# Mutating a minibinder against a fish CS domain

A loop tryptophan, with a phenylalanine nearby, marks the binding site on this target, a CS domain-containing protein from ray-finned fishes (Actinopterygii). All structures and binding effects described here were computed, and none were measured.

Target sequence: MNKPKITRPEVSQPAHALWFDRKKYVTINFTVQKPKDVQVDIQPDKMILCCKNDTDDIFYNELYFYDKVQIHDSRERVYDRTINVLLRKVKPDCAWPRLQKDPAKPSWICVDFENWRDWEHDEEEGKEEFDRYMDMIQEMSSGNKGEAPDMGDLSDSD

Starting binder: SFMERALRAKVEELIEKIRREFGYNVKRLREPLEQAETEEEFRSYLRFLNRLYRRLKRAKANQ

Predicted complex (target, then binder):
Amino acid sequence: MNKPKITRPEVSQPAHALWFDRKKYVTINFTVQKPKDVQVDIQPDKMILCCKNDTDDIFYNELYFYDKVQIHDSRERVYDRTINVLLRKVKPDCAWPRLQKDPAKPSWICVDFENWRDWEHDEEEGKEEFDRYMDMIQEMSSGNKGEAPDMGDLSDSD
Amino acid sequence: SFMERALRAKVEELIEKIRREFGYNVKRLREPLEQAETEEEFRSYLRFLNRLYRRLKRAKANQ
């Protein structure tokens, strides 16, 4: 039996969305007070949210993504003041410059500046430090030290 | 508004400082600024940029 299609209500409003990306995932938090009747449909190129808040206002969001996501590893979780959506990127090494496909940003999408990171730069820095550390250990090993490498020091997150 | 313009200018100034002082590739740092509209957004981004600046300064001092 096919999953029921989410139909746009005649009267609704978009929920405000805060988002950020990381290497493998995009996180979206839709602001809805005590969400109920929550329907989320995640497809590779888009998602649809339909729900009500605690005063029965109807929220509907249709979002076409900047790039493709993997359905199997994407999910939503409903909390008291937010609907958290986690999207697994098909291309995990590609930072999203925006959440939506259309360069024109809808007013309900905002960057989550508290969680935003330049994660590509941070990974490059961590790899360079680790590579230098491994090179230093190998140089020390040429002086007849047979010690195993220390794998614990790649911390650069804020 | 005046406050929003002032905060945007501080964000832009701090990004340029990070580029100049550390040789940081700031391309990705400008992307969120293009989407910021409110005073709260600019203040949140300034907090992030100040943390980044302090981290970079600390790392340089330890070289």

The 63-residue binder faced the target's Trp116 and Phe113 with helices 2 and 3. Each round mutated the best binder so far, called the running best.

## Round 1: tyrosine 45 to phenylalanine

The binder's Tyr45, in helix 3, lay against target Phe113 and Trp116. Predicted binding after the mutation was stronger, and the variant became the running best. Phe45 touched only Phe113. Removing the hydroxyl probably suited this nonpolar neighbour while preserving ring-to-ring packing.

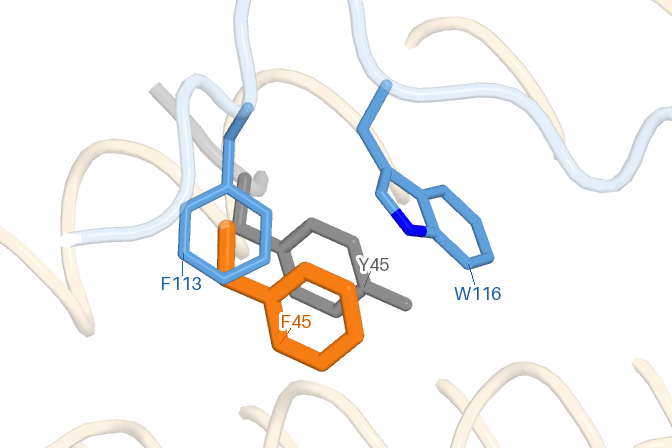
Tyrosine 45 to phenylalanine beside target Phe113 and Trp116, with the old side chain gray, the new one orange and target residues blue. Throughout, dashed lines are the polar contacts of just the one model drawn; only those that persist from model to model count as bonds in the text.

## Round 2: phenylalanine 45 to leucine, arginine 47 to glutamate, phenylalanine 48 to glutamate, arginine 51 to lysine

Along helix 3, Phe45 touched target Phe113, Phe48 touched Trp116, and both arginines formed salt bridges with Glu114. Arg51 also hydrogen-bonded to the Phe113 backbone. Here the mutations lowered predicted binding sharply and were dropped. No reliable pose emerged. Lost aromatic packing and new acids near Glu114 were plausible causes, but could not be separated.

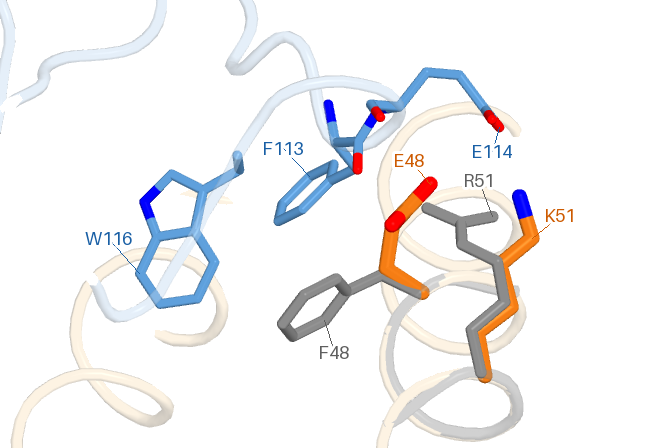
Phenylalanine 48 to glutamate and arginine 51 to lysine, overlaid on the earlier pose beside target Phe113, Glu114 and Trp116.

## Round 3: leucine 29 to isoleucine, serine 44 to asparagine

Leu29 in helix 2 rested on target Trp116, and Ser44 in helix 3 on Phe113. The outcome for modelled engagement was a large loss, so neither mutation stayed. Both new residues kept those partners, but the binder shifted. The contacts did not explain the loss, although altered branching or added bulk may have spoiled a close fit.

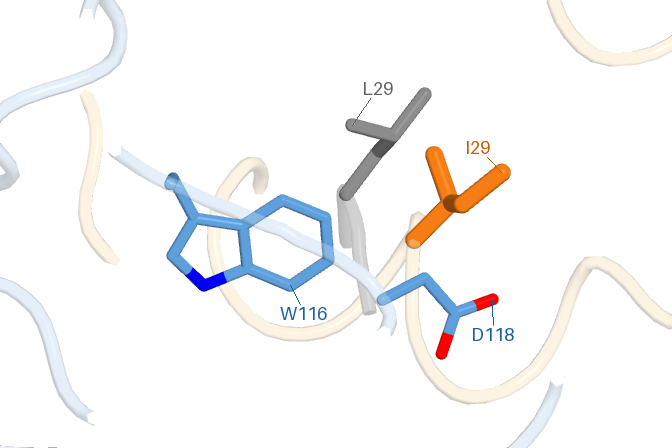
Leucine 29 to isoleucine near target Trp116 and Asp118.

## Round 4: arginine 28 to tyrosine, serine 44 to tyrosine, phenylalanine 48 to glutamate, arginine 51 to lysine

Arg28 in helix 2 paired with target Asp21 and Glu120 and touched Ala95, Trp116 and Asp118. The binder's Ser44, Phe48 and Arg51 together covered target Phe113, Glu114 and Trp116. Predicted binding by this variant trailed far behind the running best, which stood. The variant could not be placed with confidence. Mutations shared with round 2 suggested a common cause, though either tyrosine could have contributed.

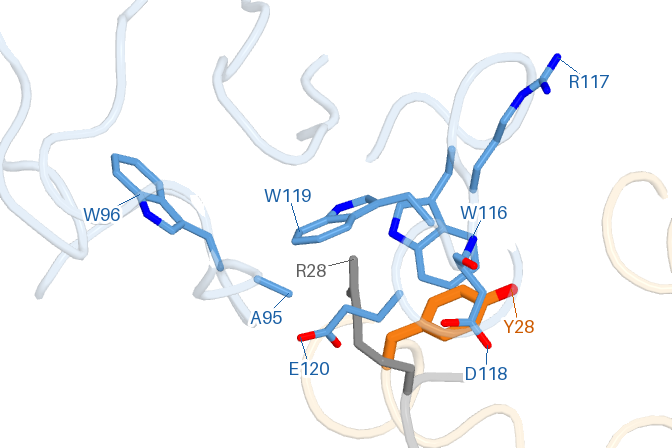
Arginine 28 to tyrosine, overlaid on the earlier pose near target Ala95, Trp116, Asp118 and Glu120.

## Round 5: glutamate 31 to aspartate, glutamate 37 to glutamine

Glu31 in helix 2 touched target Pro97, while Glu37, in the following loop, formed a salt bridge with Lys105. The pair was a gain for predicted binding and was carried forward. Asp31 still touched Pro97, and Gln37 hydrogen-bonded to Lys105, although the binder's Arg28 lost target Asp21, Ala95 and Trp116. A neutral amide apparently sufficed beside the lysine, but neither mutation could be credited alone.

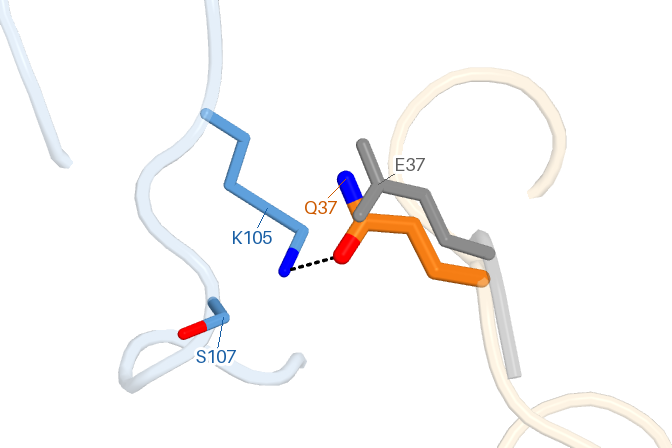
Glutamate 37 to glutamine beside target Lys105 and Ser107.

## Round 6: valine 11 to isoleucine, aspartate 31 to glutamine, glutamine 37 to glutamate, phenylalanine 45 to histidine

Val11 in helix 1 had no lasting contact, whereas Asp31, Gln37 and Phe45 met target Pro97, Lys105 and Phe113, respectively. The variant showed a large loss of predicted affinity and was discarded. It sat differently, with none of the new residues steadily touching the target. The more polar histidine may have weakened the aromatic patch.

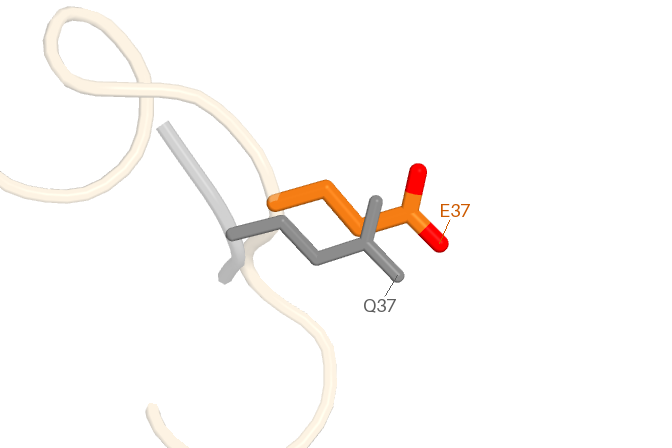
Glutamine 37 to glutamate, with the old binder overlaid on the new pose and no target residue near enough to draw.

## Round 7: glutamine 35 to glutamate

Gln35 in helix 2 lay against target Arg98 and Lys105 and hydrogen-bonded to Gln100. Computed binding after the mutation was about the same, so glutamine stayed. Glu35 kept the packing but lost the hydrogen bond, a cost perhaps offset by attraction to its positive neighbours.

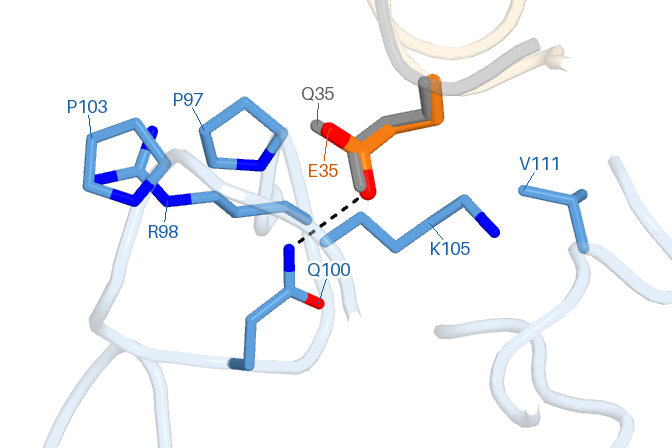
Glutamine 35 to glutamate among target Arg98, Gln100 and Lys105.

## Round 8: aspartate 31 to isoleucine, arginine 55 to tyrosine

Asp31 touched target Pro97, and Arg55 in helix 3 paired with Asp122. Here the mutations greatly lowered predicted binding and were set aside. Ile31 kept Pro97, while Tyr55 reached target Glu129, Phe130 and the Gly126 backbone. The binder shifted, and its Gln35, Gln37 and Arg51 lost hydrogen bonds. The fresh contacts apparently did not repay those losses.

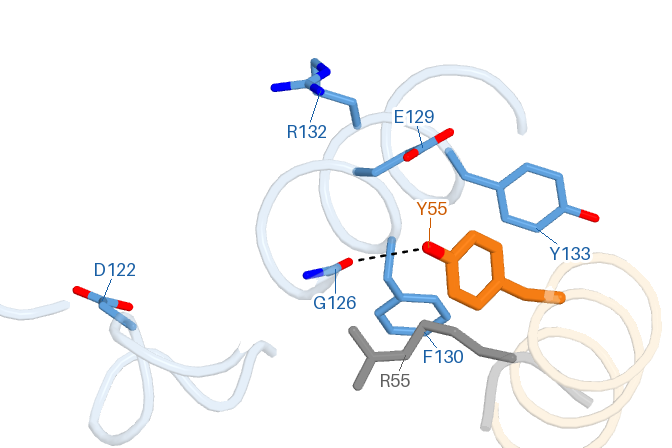
Arginine 55 to tyrosine near target Asp122, Gly126, Glu129 and Phe130.

## Round 9: glutamine 37 to glutamate, phenylalanine 45 to glutamine

Gln37 hydrogen-bonded to target Lys105, and Phe45 rested on Phe113. The outcome for predicted engagement was a loss, leaving the running best unchanged. Glu37 only grazed Lys105, while Gln45 still met Phe113. A polar amide probably replaced the ring poorly, though undoing part of round 5 may also have mattered.

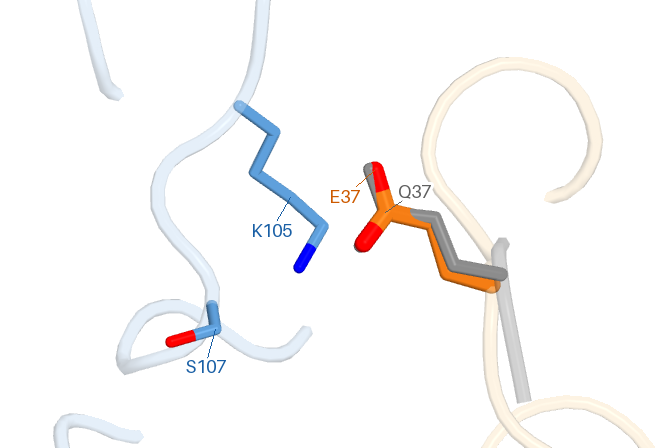
Glutamine 37 to glutamate beside target Lys105 and Ser107.

## Round 10: arginine 55 to lysine

Arg55 formed a salt bridge with target Asp122. Modelled binding by the lysine variant resembled that of the running best, and arginine was retained. Lys55 made the same bridge, suggesting that either positive side chain could serve.

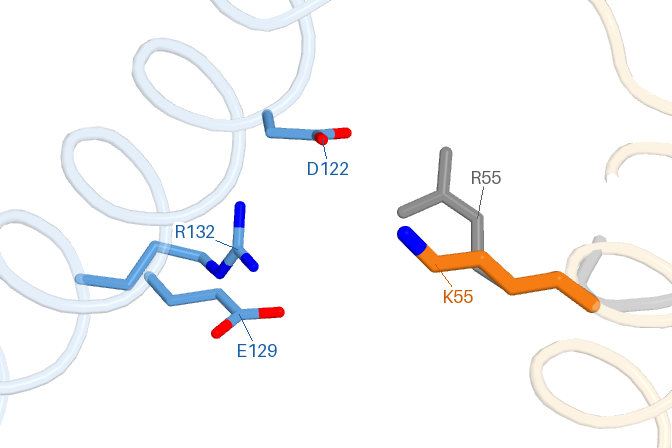
Arginine 55 to lysine near target Asp122, Glu129 and Arg132.

## Round 11: proline 32 to leucine, alanine 36 to methionine

Pro32 in helix 2 sat against target Phe113 and Trp116, while the loop residue Ala36 had no steady partner. The pair was a gain for computed binding and entered the running best. Leu32 touched both rings, and Met36 reached Phe113. As the pose shifted, the binder's Arg28 regained target Asp21, Ala95 and Trp116 but lost Asp118 and Glu120. Larger nonpolar side chains probably covered the rings better, and removing proline may have steadied the helix.

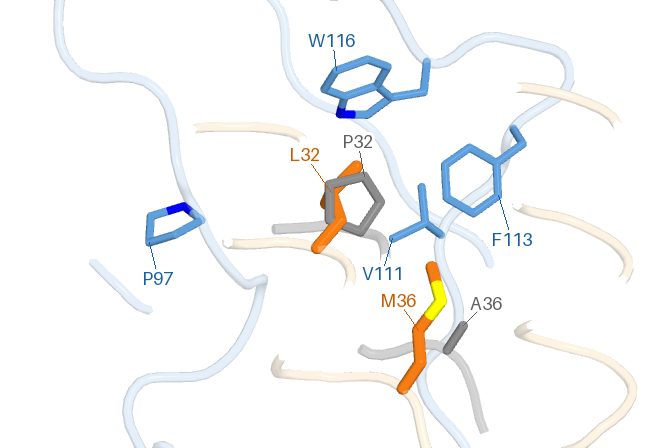
Proline 32 to leucine and alanine 36 to methionine beside target Pro97, Val111, Phe113 and Trp116.

## Round 12: glutamate 41 to asparagine, phenylalanine 48 to aspartate

In helix 3, Glu41 paired with target Lys105 and touched Cys110, while Phe48 lay against Phe113 and Trp116. The variant suffered a large loss of predicted affinity and was dropped. No dependable pose was found, as in the earlier variants with an acid at position 48. Charge probably suited that aromatic surface poorly, although it was never tested alone.

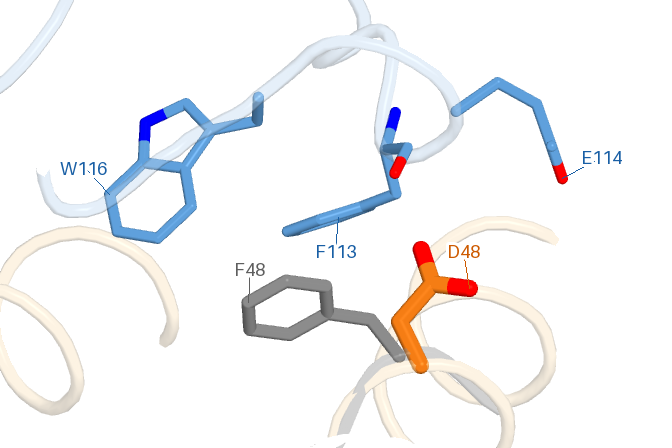
Phenylalanine 48 to aspartate, overlaid on the earlier pose beside target Phe113, Glu114 and Trp116.

## Round 13: aspartate 31 to serine, leucine 32 to glutamate

Asp31 touched target Pro97, and Leu32 covered Phe113 and Trp116. Predicted binding after these mutations was much weaker, and neither was kept. In a shifted pose, Ser31 lost Pro97 and Glu32 lay against both rings. Drawing a carboxylate out of water onto a nonpolar surface was probably costly.

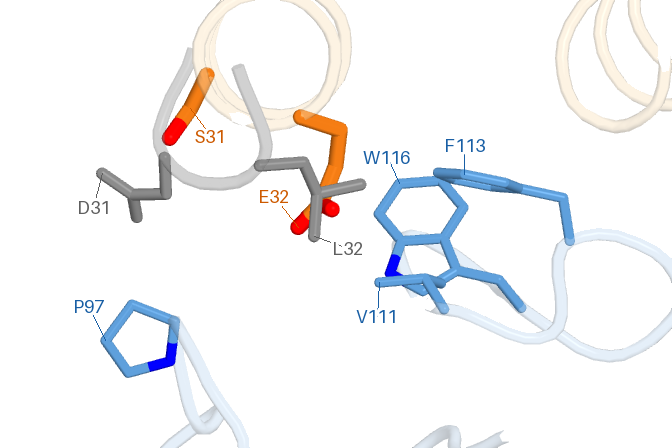
Leucine 32 to glutamate and aspartate 31 to serine near target Pro97, Phe113 and Trp116.

## Round 14: asparagine 25 to arginine

Asn25, in the loop before helix 2, only brushed target Asp118. Here the mutation kept predicted binding roughly steady and was not adopted. The pose shifted, and Arg25 skimmed target Asp118, Glu120 and His121, probably too loosely to add much.

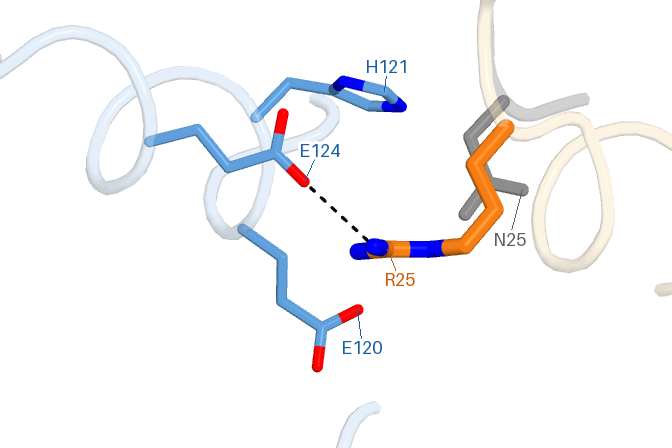
Asparagine 25 to arginine near target Glu120, His121 and Glu124.

## Round 15: asparagine 25 to arginine, arginine 55 to lysine

Asn25 and Arg55 made only glancing contact with target Asp118 and Asp122, respectively. The outcome for modelled engagement was essentially no change, so the running best stood. Arg25 formed a salt bridge with target Glu124, while Lys55 had no stable partner. Salt bridges at an interface's edge often add little because water competes for the charges, which may have applied here.

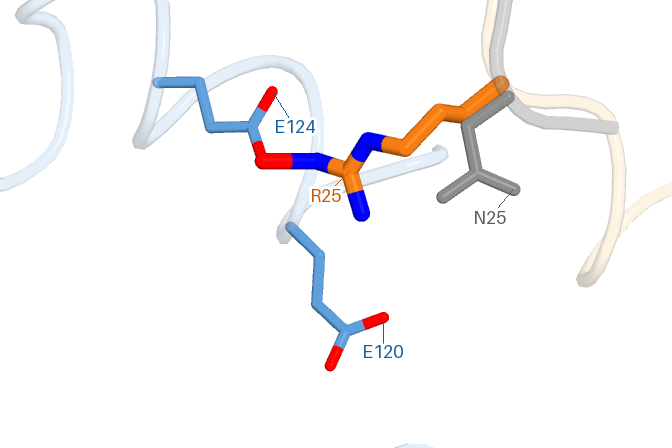
Asparagine 25 to arginine beside target Glu120 and Glu124.

## Round 16: glutamate 4 to isoleucine, lysine 10 to glutamate, arginine 30 to tyrosine, arginine 55 to lysine

Glu4 and Lys10 in helix 1 and Arg30 in helix 2 had no lasting contacts, and Arg55 grazed target Asp122. Predicted binding by this variant surpassed that of the running best, and all four mutations were kept. None of the new residues steadily touched the target, but the pose shifted. The binder's Leu32 reached target Val111 and Gln37 hydrogen-bonded to the side chain and backbone of Lys105, while Leu29 lost Trp116. The benefit was probably indirect, and the contacts did not identify the mutation responsible.

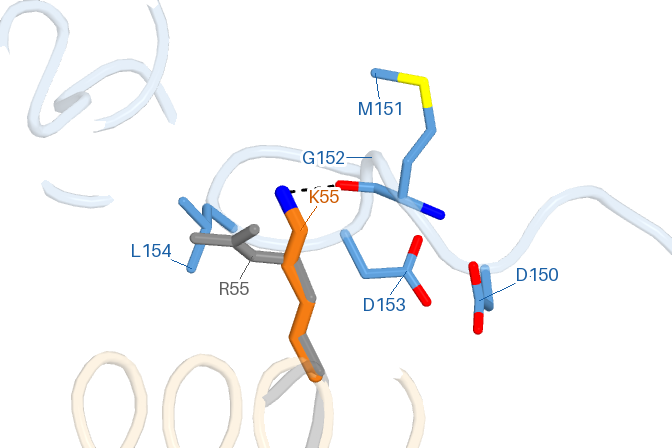
Arginine 55 to lysine, with the old binder overlaid on the new pose near target Asp150 through Leu154.

## What the target wants from a binder

The round 16 design was the overall best, with a confidently modelled interface and far better predicted binding than the start. It carried the mutations from rounds 1, 5, 11 and 16.

Final binder: SFMIRALRAEVEELIEKIRREFGYNVKRLYDLLEQMQTEEEFRSFLRFLNRLYRKLKRAKANQ

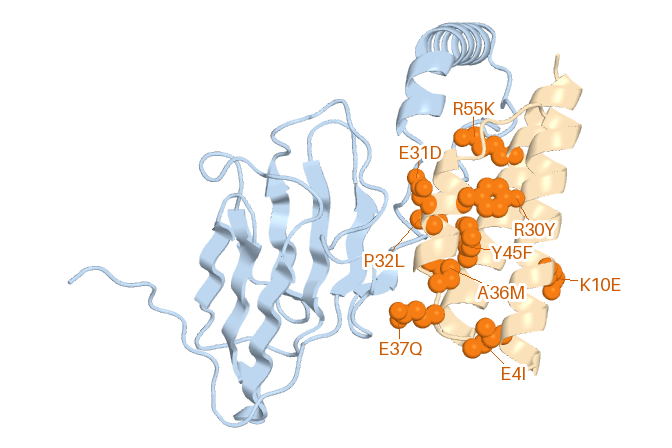
The final complex, with the target pale blue, the binder pale orange and side chains that differ from the start as orange spheres.

The predictions favored nonpolar cover for the target's Phe113 and Trp116. The binder's Leu32 and Phe48 touched both rings, while Met36, Phe45 and the small Ser44 surrounded Phe113.

Around that core, they favored complementary polar side chains. The binder's Arg28 paired with target Asp21 and Asp118, Arg51 with Glu114, and Glu41 with Lys105. Hydrogen bonds joined the binder's Tyr24, Gln35 and Gln37 to target Asp118, Gln100 and Lys105, respectively, and its short Asp31 rested on target Pro97. Arginine at binder position 25, glutamate at 35 and lysine at 55 each made little difference alone.

The predictions disfavored variants with acids at binder positions 32 or 48, histidine or glutamine at 45, or larger residues at 44. Each came with other mutations, so individual blame remained an inference, but together they argued against bringing charge or poorly fitting side chains onto the target's aromatic patch.